The target was the endoribonuclease HigB: MIKSFRHKGLKRFYSSGSTAGIQVDHAKKLRMQLAALDTAISVEDMDIPGFRLHPLKGKDKGRWSIWVNGNWRMTFEFRDGNAYILDYEDYH

The starting nanobody, numbered sequentially rather than by an antibody scheme, was: QVQLQESGGGLVQAGGSLRLSCAASGSTETFDLMGWYRQAPGKQREFVAISVEGRTFYAGSVKGRFTISRDNAKNTVYLQMNSLEPEDTAVYYCNVMLGRDDYWGQGTQVTVSA

All structures and effects on binding were computed, not measured, and reflect how a structure prediction model judged each interface.

## Trial 1: N95W, M97Y, R100H

In the nanobody's CDR3, Asn95 hydrogen-bonded to HigB Arg31, Met97 lay against HigB Ala27, Lys28 and Arg31, and Arg100 formed a salt bridge with HigB Asp25. With N95W, M97Y and R100H together, computed binding went down sharply. No reliable complex was predicted. Three new rings may have crowded the target helix, but no single mutation could be blamed. The starting design remained the parent sequence, the best so far and the basis for the next trial.

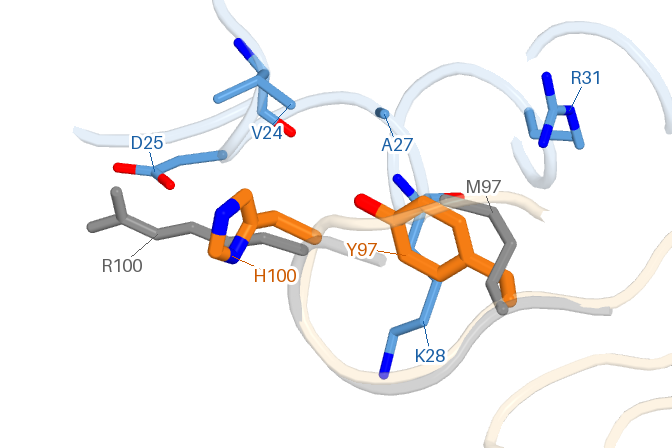
M97Y and R100H overlaid on the parent pose, with old side chains gray, new ones orange, and HigB Val24, Asp25, Ala27, Lys28 and Arg31 blue. Dashes in these pictures mark polar contacts in a single prediction; the discussion ignores those that don't recur across predictions.

## Trial 2: F57L

Phe57 in CDR2 rested on HigB Met32, Ala35, Ala36 and Ile48. F57L sent computed binding far down, and the nanobody could not be placed with confidence. Leucine is also hydrophobic, so this patch probably needed the broad, flat face of the ring.

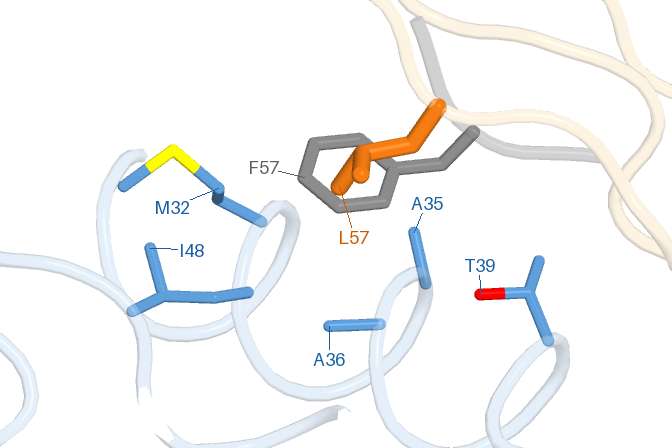
F57L beside HigB Met32, Ala35, Ala36, Thr39 and Ile48.

## Trial 3: M97L

M97L replaced the CDR3 methionine that touched HigB Ala27, Lys28 and Arg31. Computed binding dropped steeply, with no dependable pose. A flexible, unbranched chain may have fitted between the long target side chains where branched leucine could not.

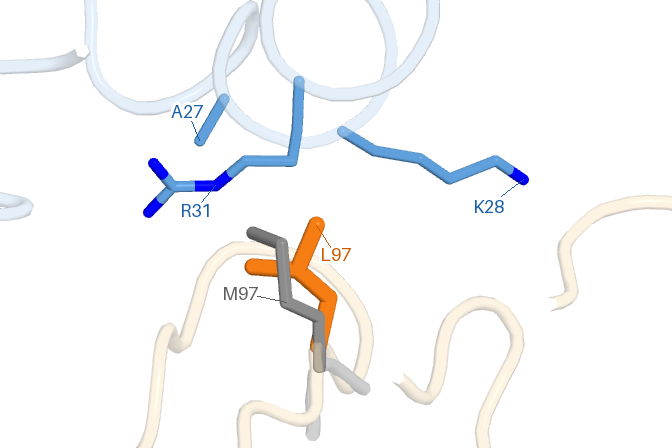
M97L near HigB Ala27, Lys28 and Arg31.

## Trial 4: R100S

R100S shortened the CDR3 residue that paired with HigB Asp25. Computed binding went up, and the mutation entered the parent sequence. Ser100 only grazed HigB Val24 and Asp25, and nanobody Val52 lost contact with HigB Lys28. The contacts did not explain the gain, though a long arginine may have cost more to hold in place than its salt bridge repaid.

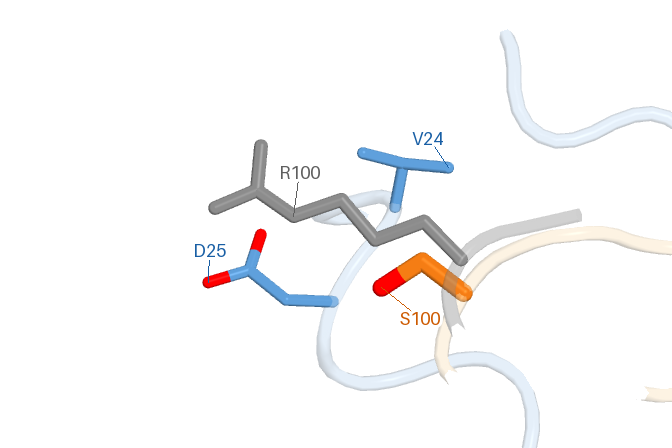
R100S next to HigB Val24 and Asp25.

## Trial 5: D32N, V52L, M97V

Asp32 in CDR1 now formed a salt bridge with HigB Lys28, Val52 in CDR2 touched HigB Met32, and Met97 still met HigB Ala27, Lys28 and Arg31. Combining D32N, V52L and M97V took computed binding far down. No trustworthy pose emerged, and either the lost charge or the altered hydrophobic shapes could have been responsible.

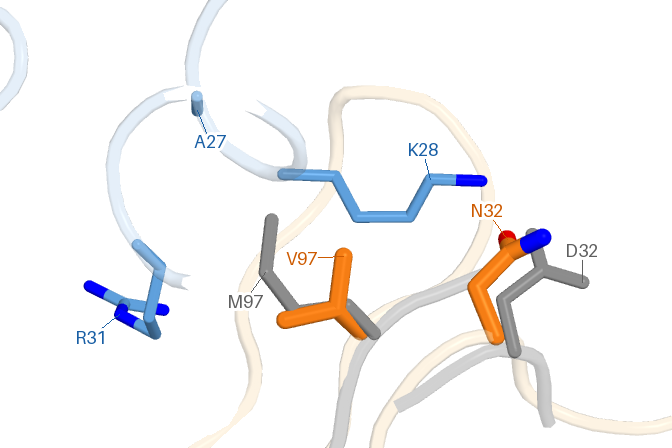
M97V and D32N overlaid on the parent pose, with HigB Ala27, Lys28 and Arg31.

## Trial 6: F57L, N95K, D102E

F57L changed the ring on HigB's hydrophobic patch, while N95K and D102E changed two CDR3 partners of HigB Arg31, one hydrogen-bonded and one salt-bridged. Computed binding fell heavily, leaving the placement uncertain. F57L alone had already caused a large fall, so the other mutations could not be judged, although a lysine beside an arginine risks repulsion.

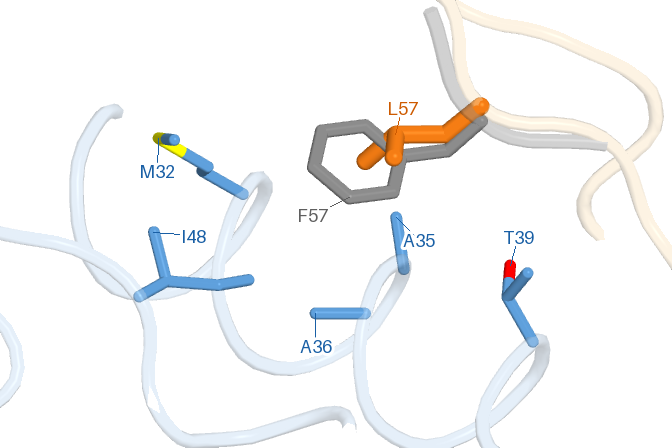
F57L overlaid on the parent pose, with HigB Met32, Ala35, Ala36, Thr39 and Ile48.

## Trial 7: L33F

Leu33 in CDR1 sat against HigB Arg31. After L33F, computed binding was far lower. There was no reliable structure to inspect, but the rigid ring was plausibly too large for the space beside that arginine.

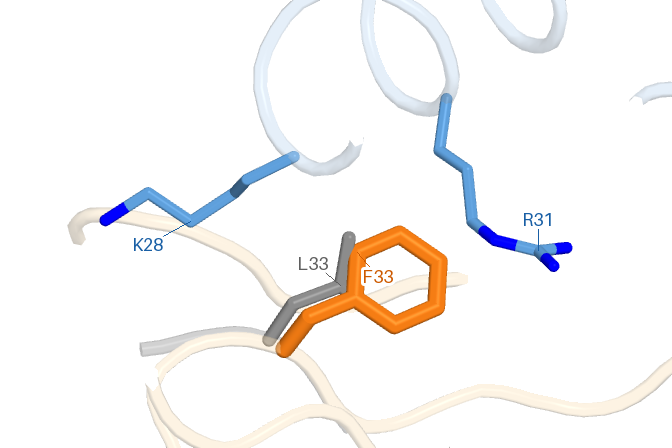
L33F beside HigB Lys28 and Arg31.

## Trial 8: R55F, T56I, Y58H

In CDR2, Arg55 touched HigB Ile48, Thr56 had no consistent target contact, and Tyr58 made a backbone hydrogen bond to HigB Thr39. R55F, T56I and Y58H together moved computed binding up, and all three joined the parent sequence. Phe55 spread over HigB Met32, Ile48 and Pro49, while Ile56 found no lasting partner and His58 only brushed Thr39. Fuller coverage of the hydrophobic patch was a likely reason, although no mutation was tested alone.

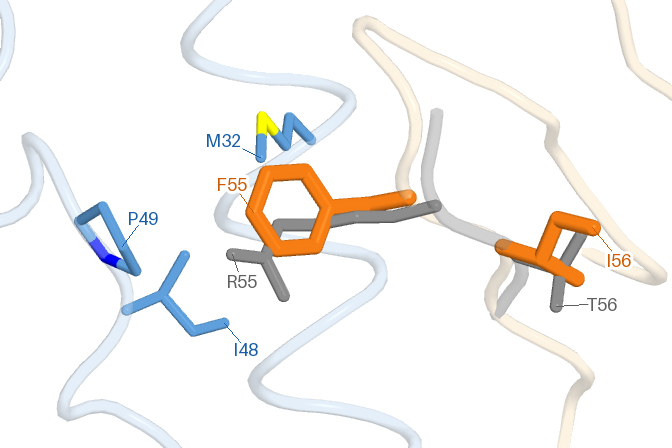
R55F and T56I with HigB Met32, Ile48 and Pro49.

## Trial 9: E53S, F55R, H58Y

E53S replaced the CDR2 glutamate paired with HigB Lys28. F55R and H58Y restored the original residues at the hydrophobic patch and near HigB Thr39. Computed binding went down a long way, and no convincing complex formed. Giving up a salt bridge and an aromatic contact together may have explained it.

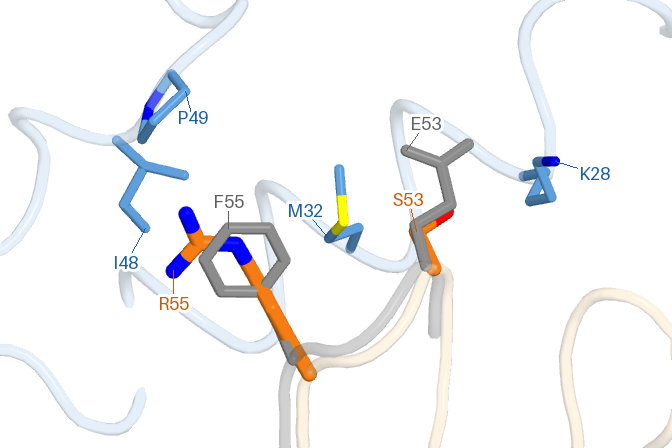
F55R and E53S with HigB Lys28, Met32, Ile48 and Pro49.

## Trial 10: D32I, V52Y, S100H

Nanobody Asp32 paired with HigB Lys28, Val52 touched HigB Met32, and Ser100 skimmed HigB Val24 and Asp25. D32I, V52Y and S100H brought a large fall in computed binding. The pose was unresolved, leaving lost charge and added bulk as possible causes.

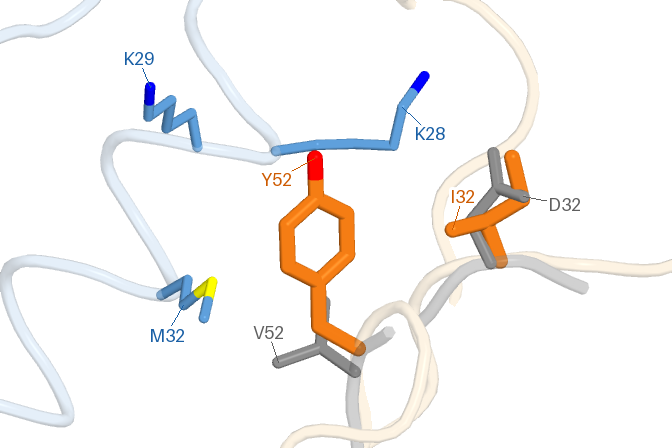
V52Y and D32I near HigB Lys28, Lys29 and Met32.

## Trial 11: V52Y

V52Y alone enlarged the CDR2 residue resting on HigB Met32. Computed binding went far down. Tyr52 reached both Lys28 and Met32 of HigB, and nanobody Ile50 gained contact with HigB Arg31, but nanobody Glu53 lost its salt bridge to Lys28. The ring apparently disrupted a charge pair worth more than the added packing.

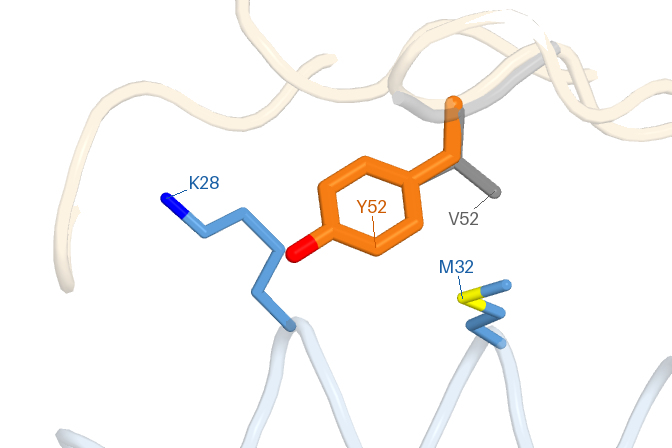
V52Y beside HigB Lys28 and Met32.

## Trial 12: S100D

S100D put a negative charge where the CDR3 serine lightly touched HigB Val24 and Asp25. Computed binding stayed about level, and the parent sequence kept serine. Asp100 lay against Asp25 despite their like charges, suggesting that charge pairing mattered little here.

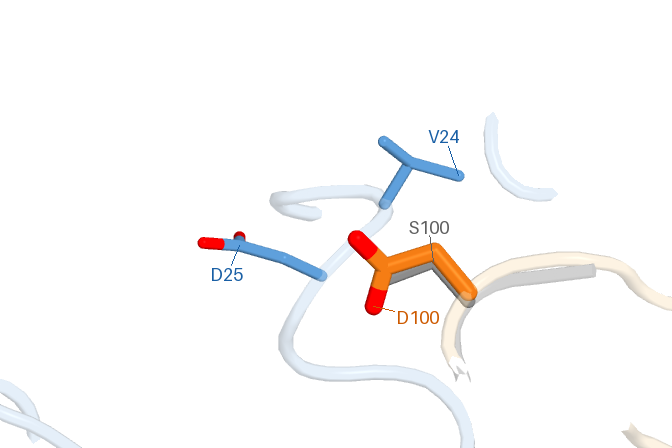
S100D next to HigB Val24 and Asp25.

## Trial 13: E53S, F55R, S100D

E53S, F55R and S100D altered, respectively, a partner of HigB Lys28, the ring over HigB Met32, Ile48 and Pro49, and the serine near HigB Asp25. Computed binding sank steeply, with no credible pose. Since S100D alone had been neutral, suspicion fell on the two mutations shared with trial 9.

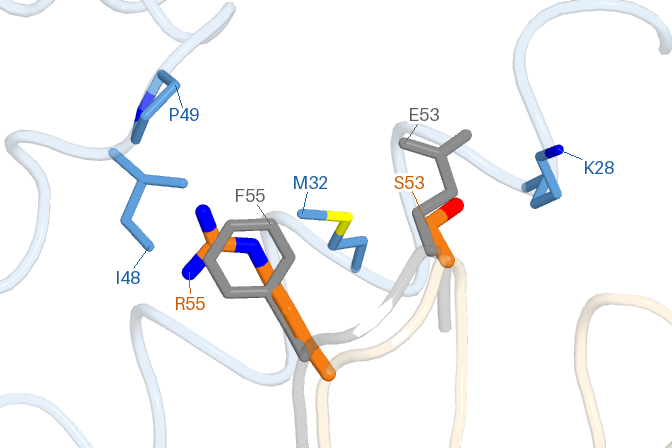
F55R and E53S near HigB Lys28, Met32, Ile48 and Pro49.

## Trial 14: D102A

Asp102 in CDR3 held a salt bridge with HigB Arg31. D102A drove computed binding far down. Ala102 made no stable contact with the target, which pointed to this charge pair as an anchor of the interface.

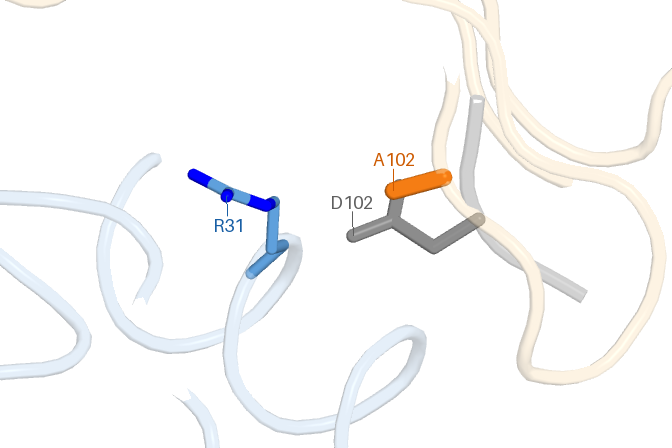
D102A with HigB Arg31.

## Trial 15: V52A

V52A trimmed the CDR2 valine that contacted HigB Met32. Computed binding went down, though less than with tyrosine. Ala52 scarcely reached Met32. Valine thus seemed large enough to fill the space yet small enough to spare the neighbouring salt bridge.

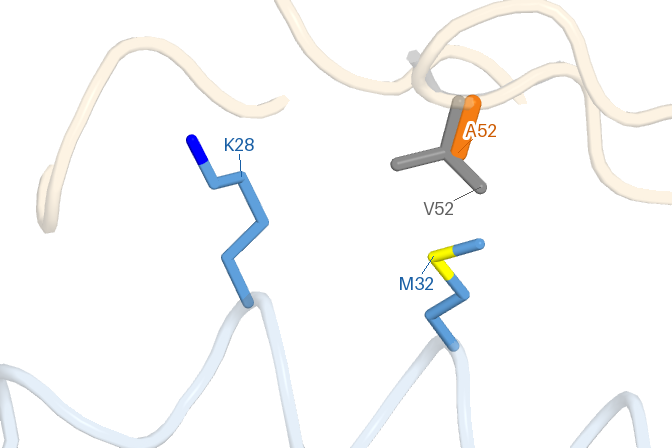
V52A beside HigB Lys28 and Met32.

## Trial 16: D32M

Asp32 in CDR1 both leaned on HigB Lys28 and paired with its charge. Under D32M, computed binding fell sharply. Met32 of the nanobody still touched the lysine but could form no salt bridge. Nanobody Phe47 and Met97 lost contact with HigB Thr39 and Arg31, respectively, while His58 gained a backbone hydrogen bond to Thr39. The charge pair may therefore have helped seat the whole nanobody.

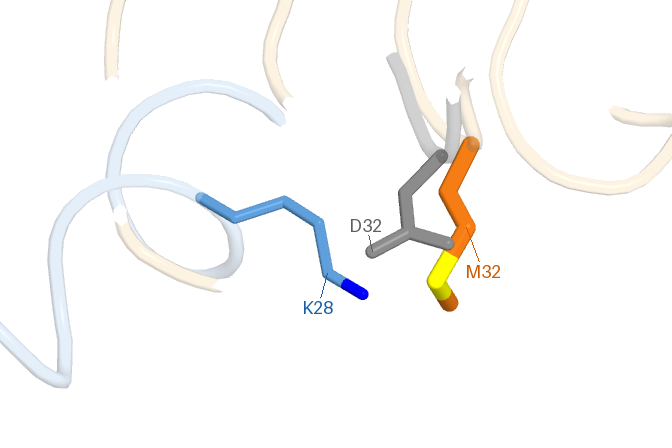
D32M with HigB Lys28.

## Trial 17: L33V, E53G, H58D

On the nanobody, Leu33 touched HigB Lys28 and Arg31, Glu53 paired with that lysine, and His58 grazed HigB Thr39. L33V, E53G and H58D lowered computed binding greatly. No firm pose was found, so reduced packing and the missing salt bridge were only candidate explanations.

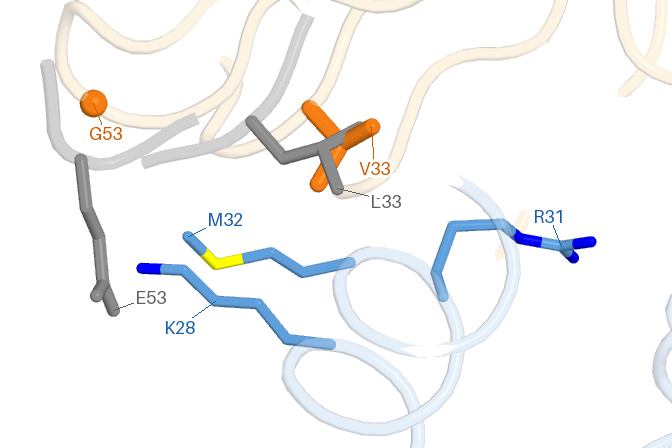
L33V and E53G near HigB Lys28, Arg31 and Met32.

## Trial 18: E53D

E53D shortened the acidic CDR2 partner of HigB Lys28 by one carbon. Computed binding was essentially unchanged, and Glu53 stayed in the parent sequence. Asp53 kept the salt bridge, suggesting that charge counted for more than exact length.

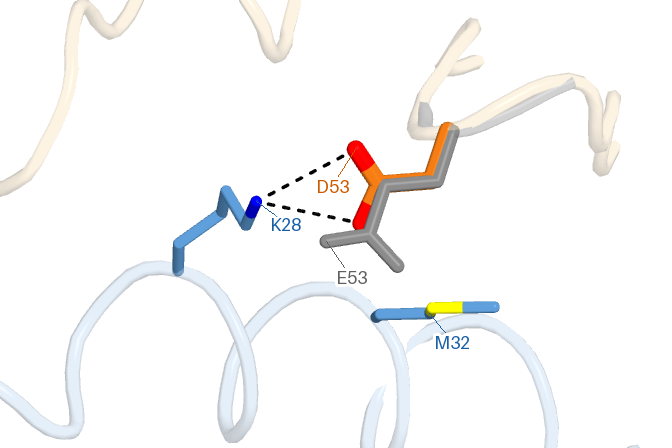
E53D beside HigB Lys28 and Met32.

## Trial 19: L33Y

L33Y replaced the CDR1 leucine lying against HigB Lys28 and Arg31. Computed binding went down markedly, and the nanobody had no reliable placement. As with phenylalanine, an aromatic ring probably did not fit.

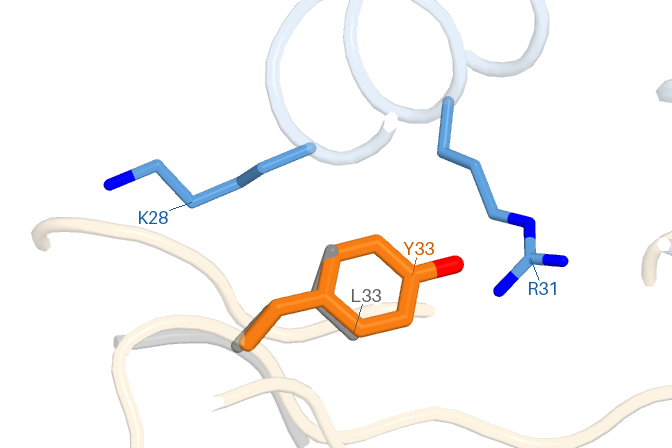
L33Y beside HigB Lys28 and Arg31.

## What the predictions favored

The best design carried R55F, T56I, Y58H and R100S, with a confidently predicted interface and computed binding far above the start: QVQLQESGGGLVQAGGSLRLSCAASGSTETFDLMGWYRQAPGKQREFVAISVEGFIFHAGSVKGRFTISRDNAKNTVYLQMNSLEPEDTAVYYCNVMLGSDDYWGQGTQVTVSA

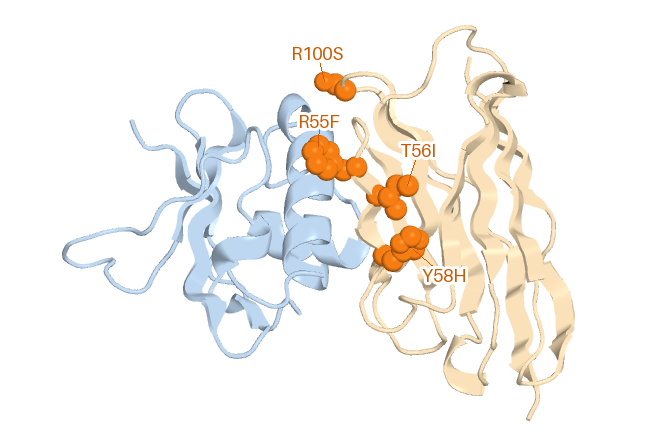
The final complex, with HigB pale blue, the nanobody pale orange, and side chains that differ from the start as orange spheres.

The predictions favored acidic partners for two basic residues on HigB's helix: nanobody Asp32 and either Glu53 or Asp53 for Lys28, and nanobody Asp102 for Arg31. Against those same target side chains, they preferred the nonaromatic, hydrophobic Leu33 and the unbranched Met97.

HigB's hydrophobic patch of Met32, Ala35, Ala36, Ile48 and Pro49 was best matched by aromatic rings at nanobody position 57 and probably 55, with a compact valine at 52. Nanobody Tyr37, Gln44, Phe47 and Ile50 also made contact but were never varied. Position 100 needed no salt bridge, and a short serine or aspartate served about equally.

The changes to avoid, by these predictions, were removing the nanobody's acidic anchors, putting rings at 33 or 52, shrinking Val52, and substituting leucine for Phe57 or Met97.